Designing a minibinder against a Chloroflexota four helix bundle protein

The starting design is a 94-residue minibinder that lays its third and fourth helices against the helices of its target, a four helix bundle protein from unclassified Chloroflexota. All structures and binding outcomes here are computed, and none has been checked by experiment.

Target sequence: MDKGLESLKVWQKAMDFVTYSYKNILPVFPDEEKYALTSQLRRALVSIPANIAEGYGRQYFREGIRFGLIARGSLEEVRTYFYLAVRLGYLTEELCAAAISQSVELRRILNGYLKYLEKQLDSKKEVMCLHEDPELYQIEQDFTLTY

Starting design: GKSQEELEEEAKQLIIDFIEKNKDNKDEEALKKELEEFIAKMQEVADKLEKLEPASDLFIGIQVMLAAIEEALDDALYEKAKELVEMYYNAIQQ

Backbone model:
Amino acid sequence: MDKGLESLKVWQKAMDFVTYSYKNILPVFPDEEKYALTSQLRRALVSIPANIAEGYGRQYFREGIRFGLIARGSLEEVRTYFYLAVRLGYLTEELCAAAISQSVELRRILNGYLKYLEKQLDSKKEVMCLHEDPELYQIEQDFTLTY
Amino acid sequence: GKSQEELEEEAKQLIIDFIEKNKDNKDEEALKKELEEFIAKMQEVADKLEKLEPASDLFIGIQVMLAAIEEALDDALYEKAKELVEMYYNAIQQ
């Protein structure tokens, strides 16, 4: 099998963010929230890499952009739950700041991914060839291209 | 109960079985039923994994895969949902 999705940097970073949040954030919520706020946060977290993968699996740049934008929306929903958890006293300001920093890094990578896809669509390409060049999604290549 | 290694093998076998059974399945109604059954069985494995080690890489991978498949099913994109199972196979082996 190809190493397509696993090689996609934005997906890897989204998975890392979900794992970080499950390990460090979800456990601080009280049991009363198990089927309320905690459940909503779990759904929003998992939706981020799931939508990136959906867009990738459809293999059209337009679909990749559409699902990437949905993933970005889910990321903002997660950030909202972090701030809400601070207001409710579930999450310390220090832990929230660390989680927000992780989310800002993921948002930057996701925006770079979306910009790449938009550039390809503007060149009137319709079908993604992501499996042939996964390095196009690396942040360091973005620095090189901006000379 | 089962160890994390035994649950990992069970999850892999579920994926392999689904792929082999549906490799040439062109019946959308049958494929939908197979996907729904796959989701249910995989969620049972995920529940057991969460009890052993909350937030393990395997558990998170399964949850993300199932969310992606469920979104495709909501759009009635059964062939794409099948392709998602195939795409996640390597990712879950990690």

On binder helix 3, Val64 nestles among target Met15, Val46, Pro49 and Ala50, while binder Ala68 also rests on target Ala50. To one side, binder Ala55, Phe59 and Ile60 gather around target Tyr22. From helix 4, binder Met87 and Tyr88 together cover target Leu5, Trp11, Ala53, Tyr56 and Gly57. Two salt bridges flank this largely nonpolar surface, joining binder Glu50 to target Arg42 and binder Asp75 to target Arg58.

1. After A55N and V64M, does the binder attach to the target better than before? Result: No, it is predicted to attach less well. Binder Ala55, in a loop, originally touches target Tyr22 and Lys23, and binder Val64 fills the nonpolar patch around target Val46. The variant cannot be placed reliably, so its contacts are unknown. Polar asparagine may suit the loop poorly, or the longer methionine may crowd the patch, but the two effects cannot be separated. The starting design remains the running best.

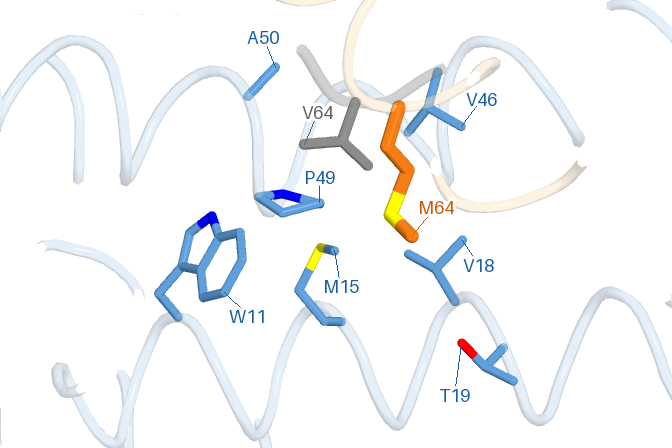
V64M among target Met15, Val46, Pro49 and Ala50, with the old side chain gray, the new one orange and target residues blue. These views use one predicted model apiece and draw its polar contacts as dashes; only those that persist from model to model count as bonds in the text.

2. How should the E71S variant rank against the running best? Result: Level with it in predicted binding. On binder helix 3, Glu71 only grazes target Asn51 and Phe67, whereas serine forms a hydrogen bond to target Glu54. Such a bond may be worth little when water offers similar partners. The substitution is not kept.

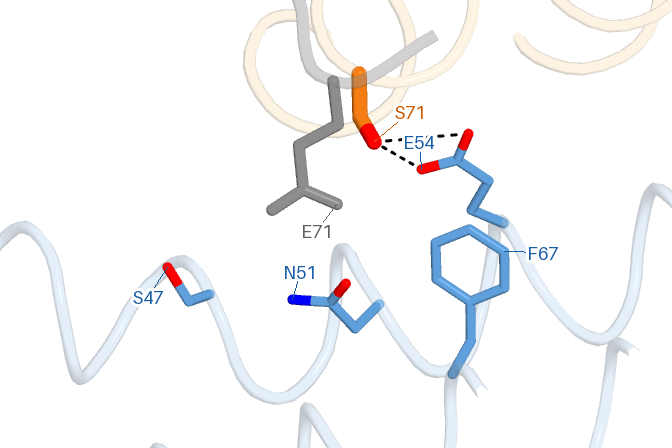
E71S beside target Ser47, Asn51, Glu54 and Phe67.

3. Does E71R leave the target bound more firmly than the running best does? Result: Yes, more firmly, according to the prediction. Arginine turns the same position's glancing contact into a hydrogen bond with target Asn51. It also replaces a negative charge with a positive one near target Glu54, which may matter as much as the bond. E71R is carried forward.

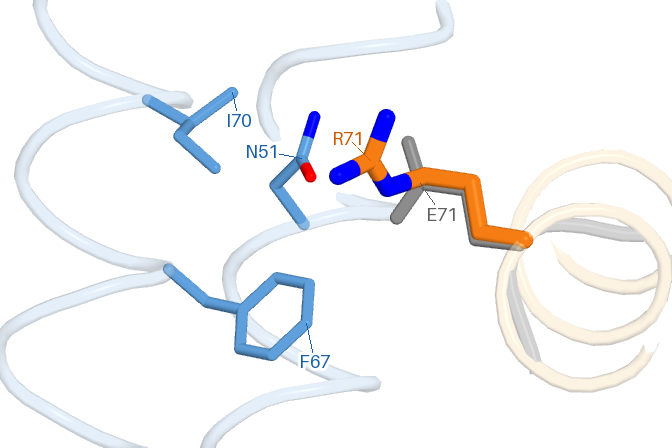
E71R near target Asn51, Phe67 and Ile70, with the old binder laid onto the new pose.

4. If a variant with F59I and N90R were built, would it beat the running best? Result: Probably not; it is expected to fall far short. Beforehand, Phe59 on binder helix 3 leans on target Tyr22, and Asn90 on binder helix 4 brushes target Glu6. Afterward, no dependable binding arrangement emerges. Losing an aromatic partner for the tyrosine is a plausible cost, although the arginine could also be responsible. Both substitutions are dropped.

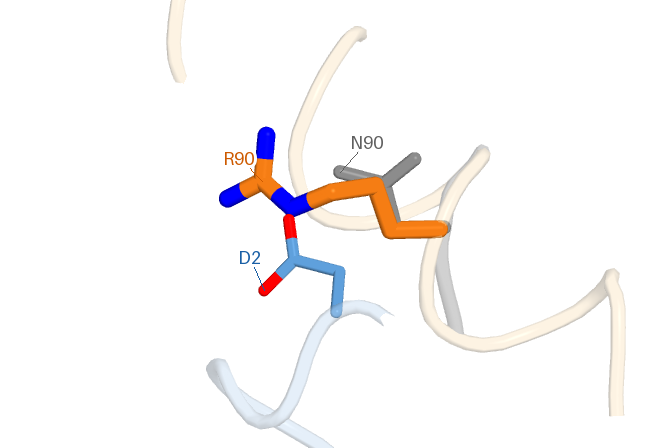
N90R near target Asp2, with the variant laid onto the earlier design's pose.

5. What does K26D do to binding? Result: Nothing notable; predicted binding holds steady. This binder loop position has no lasting contact with the target as either lysine or aspartate. Elsewhere, binder Arg71 loses its hydrogen bond to target Asn51, suggesting that this bond is dispensable. The running best keeps Lys26.

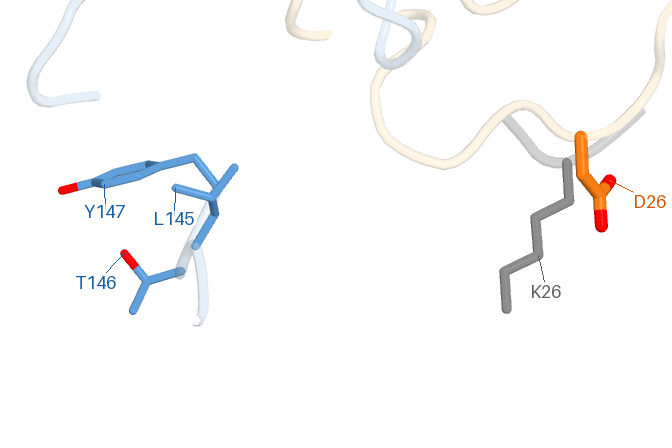
K26D with target Leu145, Thr146 and Tyr147.

6. How does a variant with A55Y and K80E stack up against the running best? Result: Ahead of it in modelled binding. Where binder Ala55 meets target Tyr22 and Lys23, the tyrosine spreads across target Tyr22, Leu26 and Pro27, a surface well suited to a broad ring. On binder helix 4, Lys80 skims target Gly57 and Arg58, while glutamate skims only the glycine and may relieve repulsion from the arginine. Binder Asp57 also gains a salt bridge to target Lys23, and binder Leu84 and Ala91 settle onto target Ala53 and Trp11 respectively, though binder Ile60 leaves target Val18. Neither substitution can be credited alone, and both are carried forward.

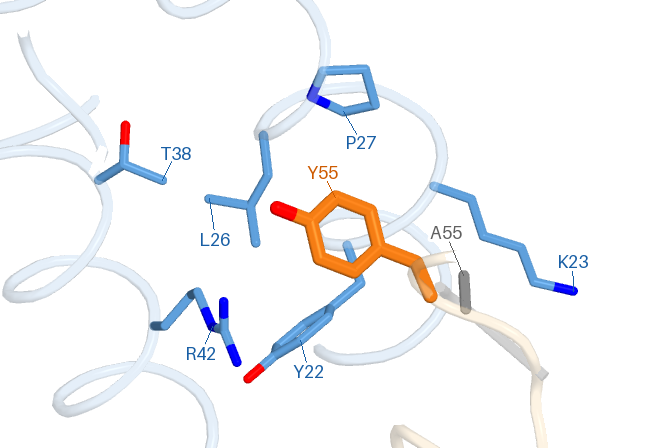
A55Y with target Tyr22, Lys23, Leu26 and Pro27.

7. After N90P, does the binder attach better than before? Result: No, it is predicted to attach far less well. Like asparagine, proline at binder position 90 makes only faint contact with target Glu6, so the contacts do not explain the drop. Proline can disturb a helix, but whether it does so in this sequence is uncertain. The running best is unchanged.

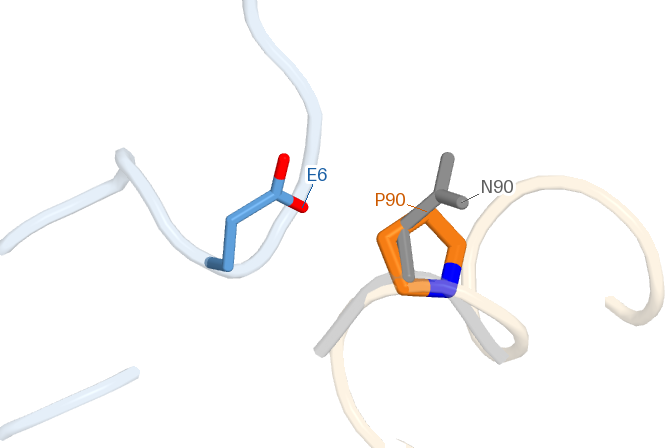
N90P beside target Glu6.

8. Where should the A72R variant rank relative to the running best? Result: Far below it in computed binding. Ala72, on binder helix 3, scarcely reaches target Glu54. Arginine presses against that glutamate and forms a salt bridge, but also approaches the positive charge of target Arg58. Binder Asp75 loses its bridge to target Arg58, while escaping the like charge of target Glu54, and binder Leu84 comes off target Ala53. The disruption apparently outweighs the new ion pair, and alanine stays.

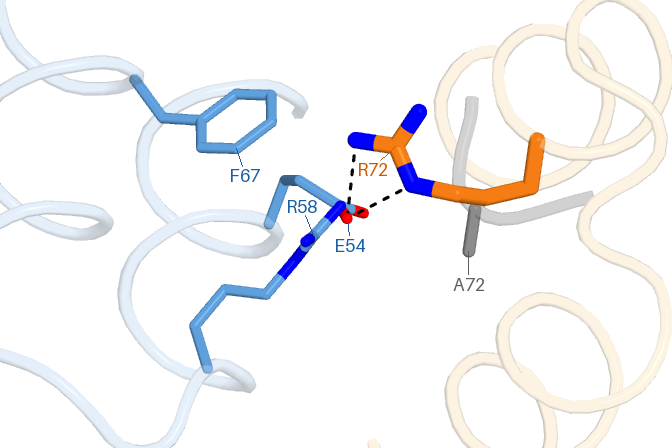
A72R with target Glu54, Arg58 and Phe67.

9. Is the target held more firmly with Y88F than by the running best? Result: Yes, the predicted hold is firmer. Tyr88, on binder helix 4, sits against target Leu5, Trp11 and Ala53 and hydrogen bonds to the tryptophan. Phenylalanine keeps all three neighbors without the bond, and binder Tyr55 slips away from target Leu26 and Pro27. These losses do not explain a gain, but burying a hydroxyl in this nonpolar site may cost more than its bond repays. Y88F is carried forward.

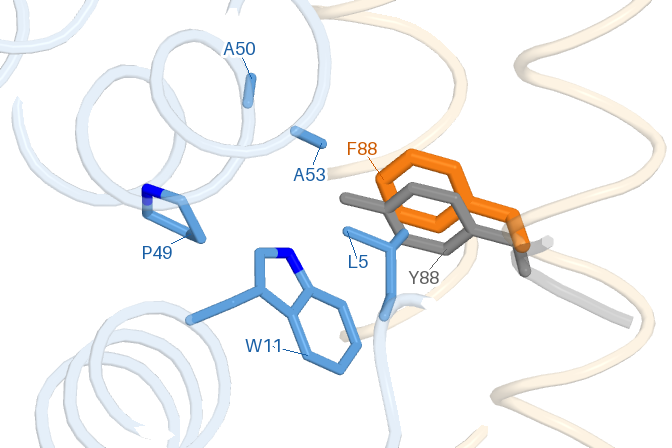
Y88F among target Leu5, Trp11 and Ala53.

10. Assuming the A68I variant were built, would it bind better than the running best? Result: Probably not; the prediction puts it far behind. Binder Ala68 lies directly against target Ala50, and with isoleucine there the complex has no trustworthy pose. Facing alanines let helices approach closely, so a branched side chain probably wedges them apart. The substitution is discarded.

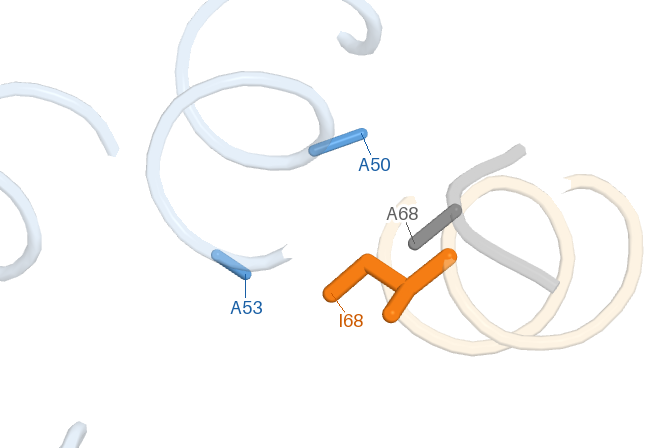
A68I opposite target Ala50 and Ala53.

11. What do Q63Y and V64L together do to binding? Result: They greatly weaken predicted binding. On binder helix 3, Gln63 lightly touches target Tyr22, Arg42 and Val46, while binder Val64 fits among target Met15, Val46, Pro49 and Ala50. The variant's placement is too uncertain to assign contacts, and either larger side chain could cause crowding. Both trials that enlarge binder Val64 have fared poorly, but neither isolates it. This pair is not kept.

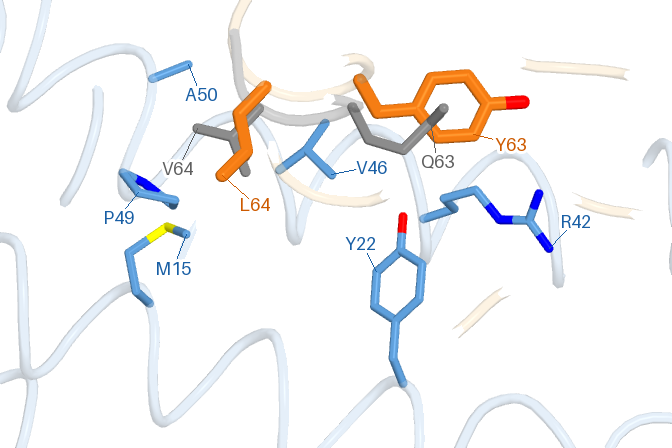
Q63Y and V64L with target Met15, Tyr22, Arg42, Val46, Pro49 and Ala50.

12. How does the A91S variant compare with the running best? Result: Behind it in predicted binding. On binder helix 4, both alanine and serine rest on target Trp11, but the variant loses the contact between binder Gln94 and target Glu6. A polar hydroxyl is probably a poorer neighbor for the tryptophan ring than a plain methyl group. The binder retains Ala91.

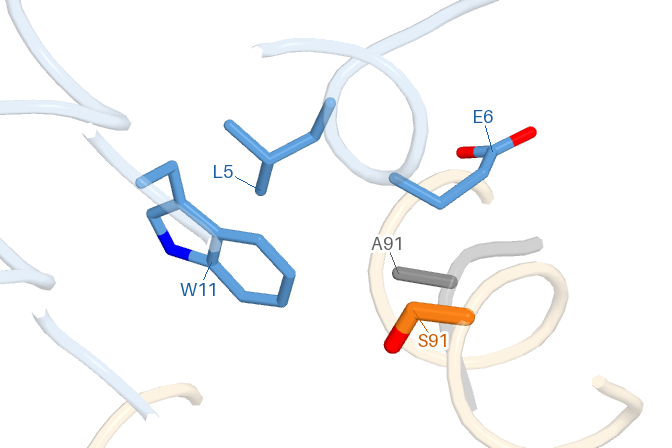
A91S beside target Leu5, Glu6 and Trp11.

13. With A68W, does the binder attach to the target better? Result: No, its modelled attachment is much poorer. The snug contact between binder Ala68 and target Ala50 gives way to a complex with no reliable arrangement. Tryptophan and isoleucine differ in shape yet fare alike here, which points to a lack of room. Alanine stays.

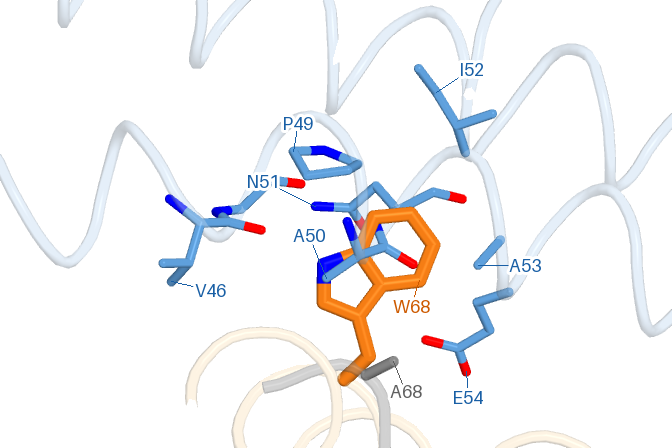
A68W near target Pro49, Ala50 and Ala53, with the variant laid onto the earlier design's pose.

14. How should the A72L variant be ranked against the running best? Result: Below it in predicted binding. Binder Ala72 hardly meets target Glu54, whereas leucine lies against both target Glu54 and Arg58. Binder Met87 also loses contact with target Gly57. Leucine may shield charged groups from water without offering them a partner, and the earlier arginine result suggests that bulk itself is unwelcome. The substitution is dropped.

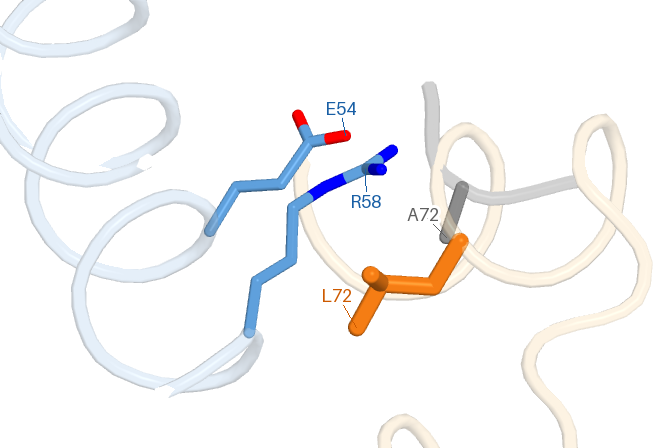
A72L with target Glu54 and Arg58.

15. Does N90P, made on the present running best, leave the target bound more firmly? Result: Yes, this time the computed binding is firmer. Binder position 90 still only grazes target Glu6 before and after, while binder Tyr55 regains target Leu26. The only sequence difference from trial 7 is phenylalanine at binder position 88. Proline's effect may depend on that neighbor, or the reversal may reflect variability in the predictions; the local contacts do not settle it. N90P is carried forward.

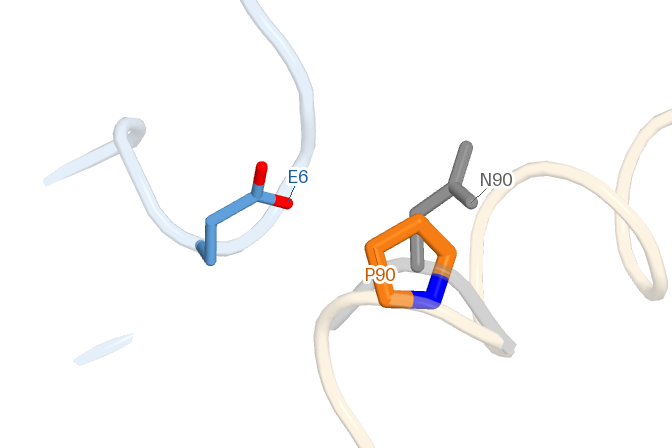
N90P next to target Glu6.

16. If the E80Q variant were built, would it beat the running best? Result: Probably not; they are expected to be even. Binder Glu80 now has no persistent target contact, while glutamine lies against target Arg58 and hydrogen bonds to it. The new bond may merely offset the loss of longer-range charge attraction. Glutamate is retained.

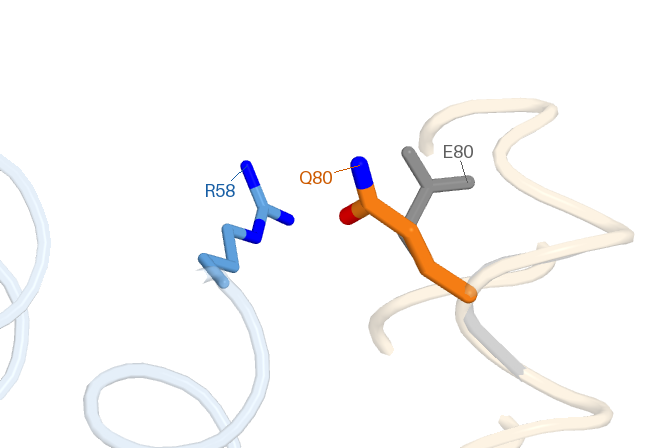
E80Q beside target Arg58.

17. What does Q94W do to binding? Result: Nothing notable; modelled binding stays about the same. At the binder's C-terminus, neither the running best's glutamine nor the tryptophan engages the target consistently. Binder Pro90 and Ala91 gain contacts with target Glu6 and Leu5 respectively, while binder Arg71 loses one with target Glu54. A large ring seems to add little without a surface to cover, and it is not kept.

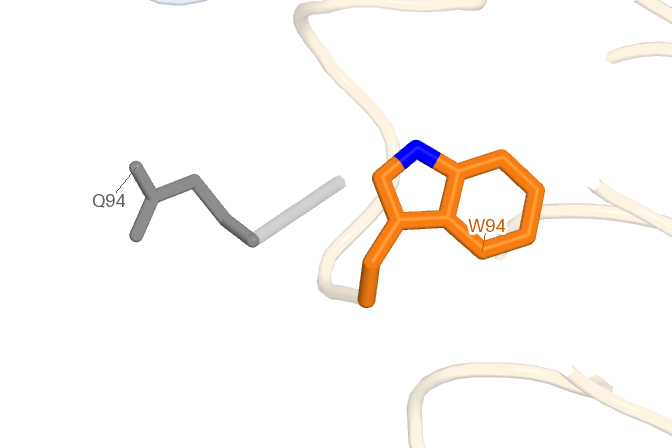
Q94W with the old binder laid onto the new pose and no target residue close enough to be drawn.

The overall best design comes from trial 15 and carries A55Y, E71R, K80E, Y88F and N90P. It is predicted to bind far better than the starting design, with a confidently modelled interface.

Final design: GKSQEELEEEAKQLIIDFIEKNKDNKDEEALKKELEEFIAKMQEVADKLEKLEPYSDLFIGIQVMLAAIERALDDALYEEAKELVEMFYPAIQQ

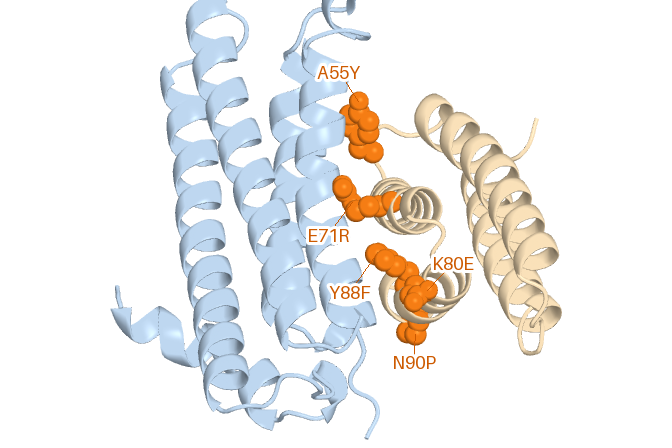
The final complex, with the target pale blue, the binder pale orange and the side chains that differ from the start as orange spheres.

For this target, the predictions favor a closely fitted nonpolar center. Binder Val64 occupies the patch formed by target Met15, Val46, Pro49 and Ala50, and binder position 68 does best as a small alanine. Binder Met87, Phe88 and Ala91 cover the region around target Leu5 and Trp11, with positions 88 and 91 both faring better without a hydroxyl. Around target Tyr22, the favored design has binder Ile60 and an aromatic Tyr55, although the latter is tested only together with K80E.

At the rim, the predictions favor complementary charge: binder Glu50 with target Arg42, binder Asp57 with target Lys23, and binder Arg71 against target Glu54. They argue against bulky side chains at binder positions 68 and 72 and, less certainly, against enlarging 63 and 64 or replacing Phe59. Added hydrogen bonds at the rim do not reliably improve predicted binding, and proline at binder position 90 is favored only in the design that already has Phe88.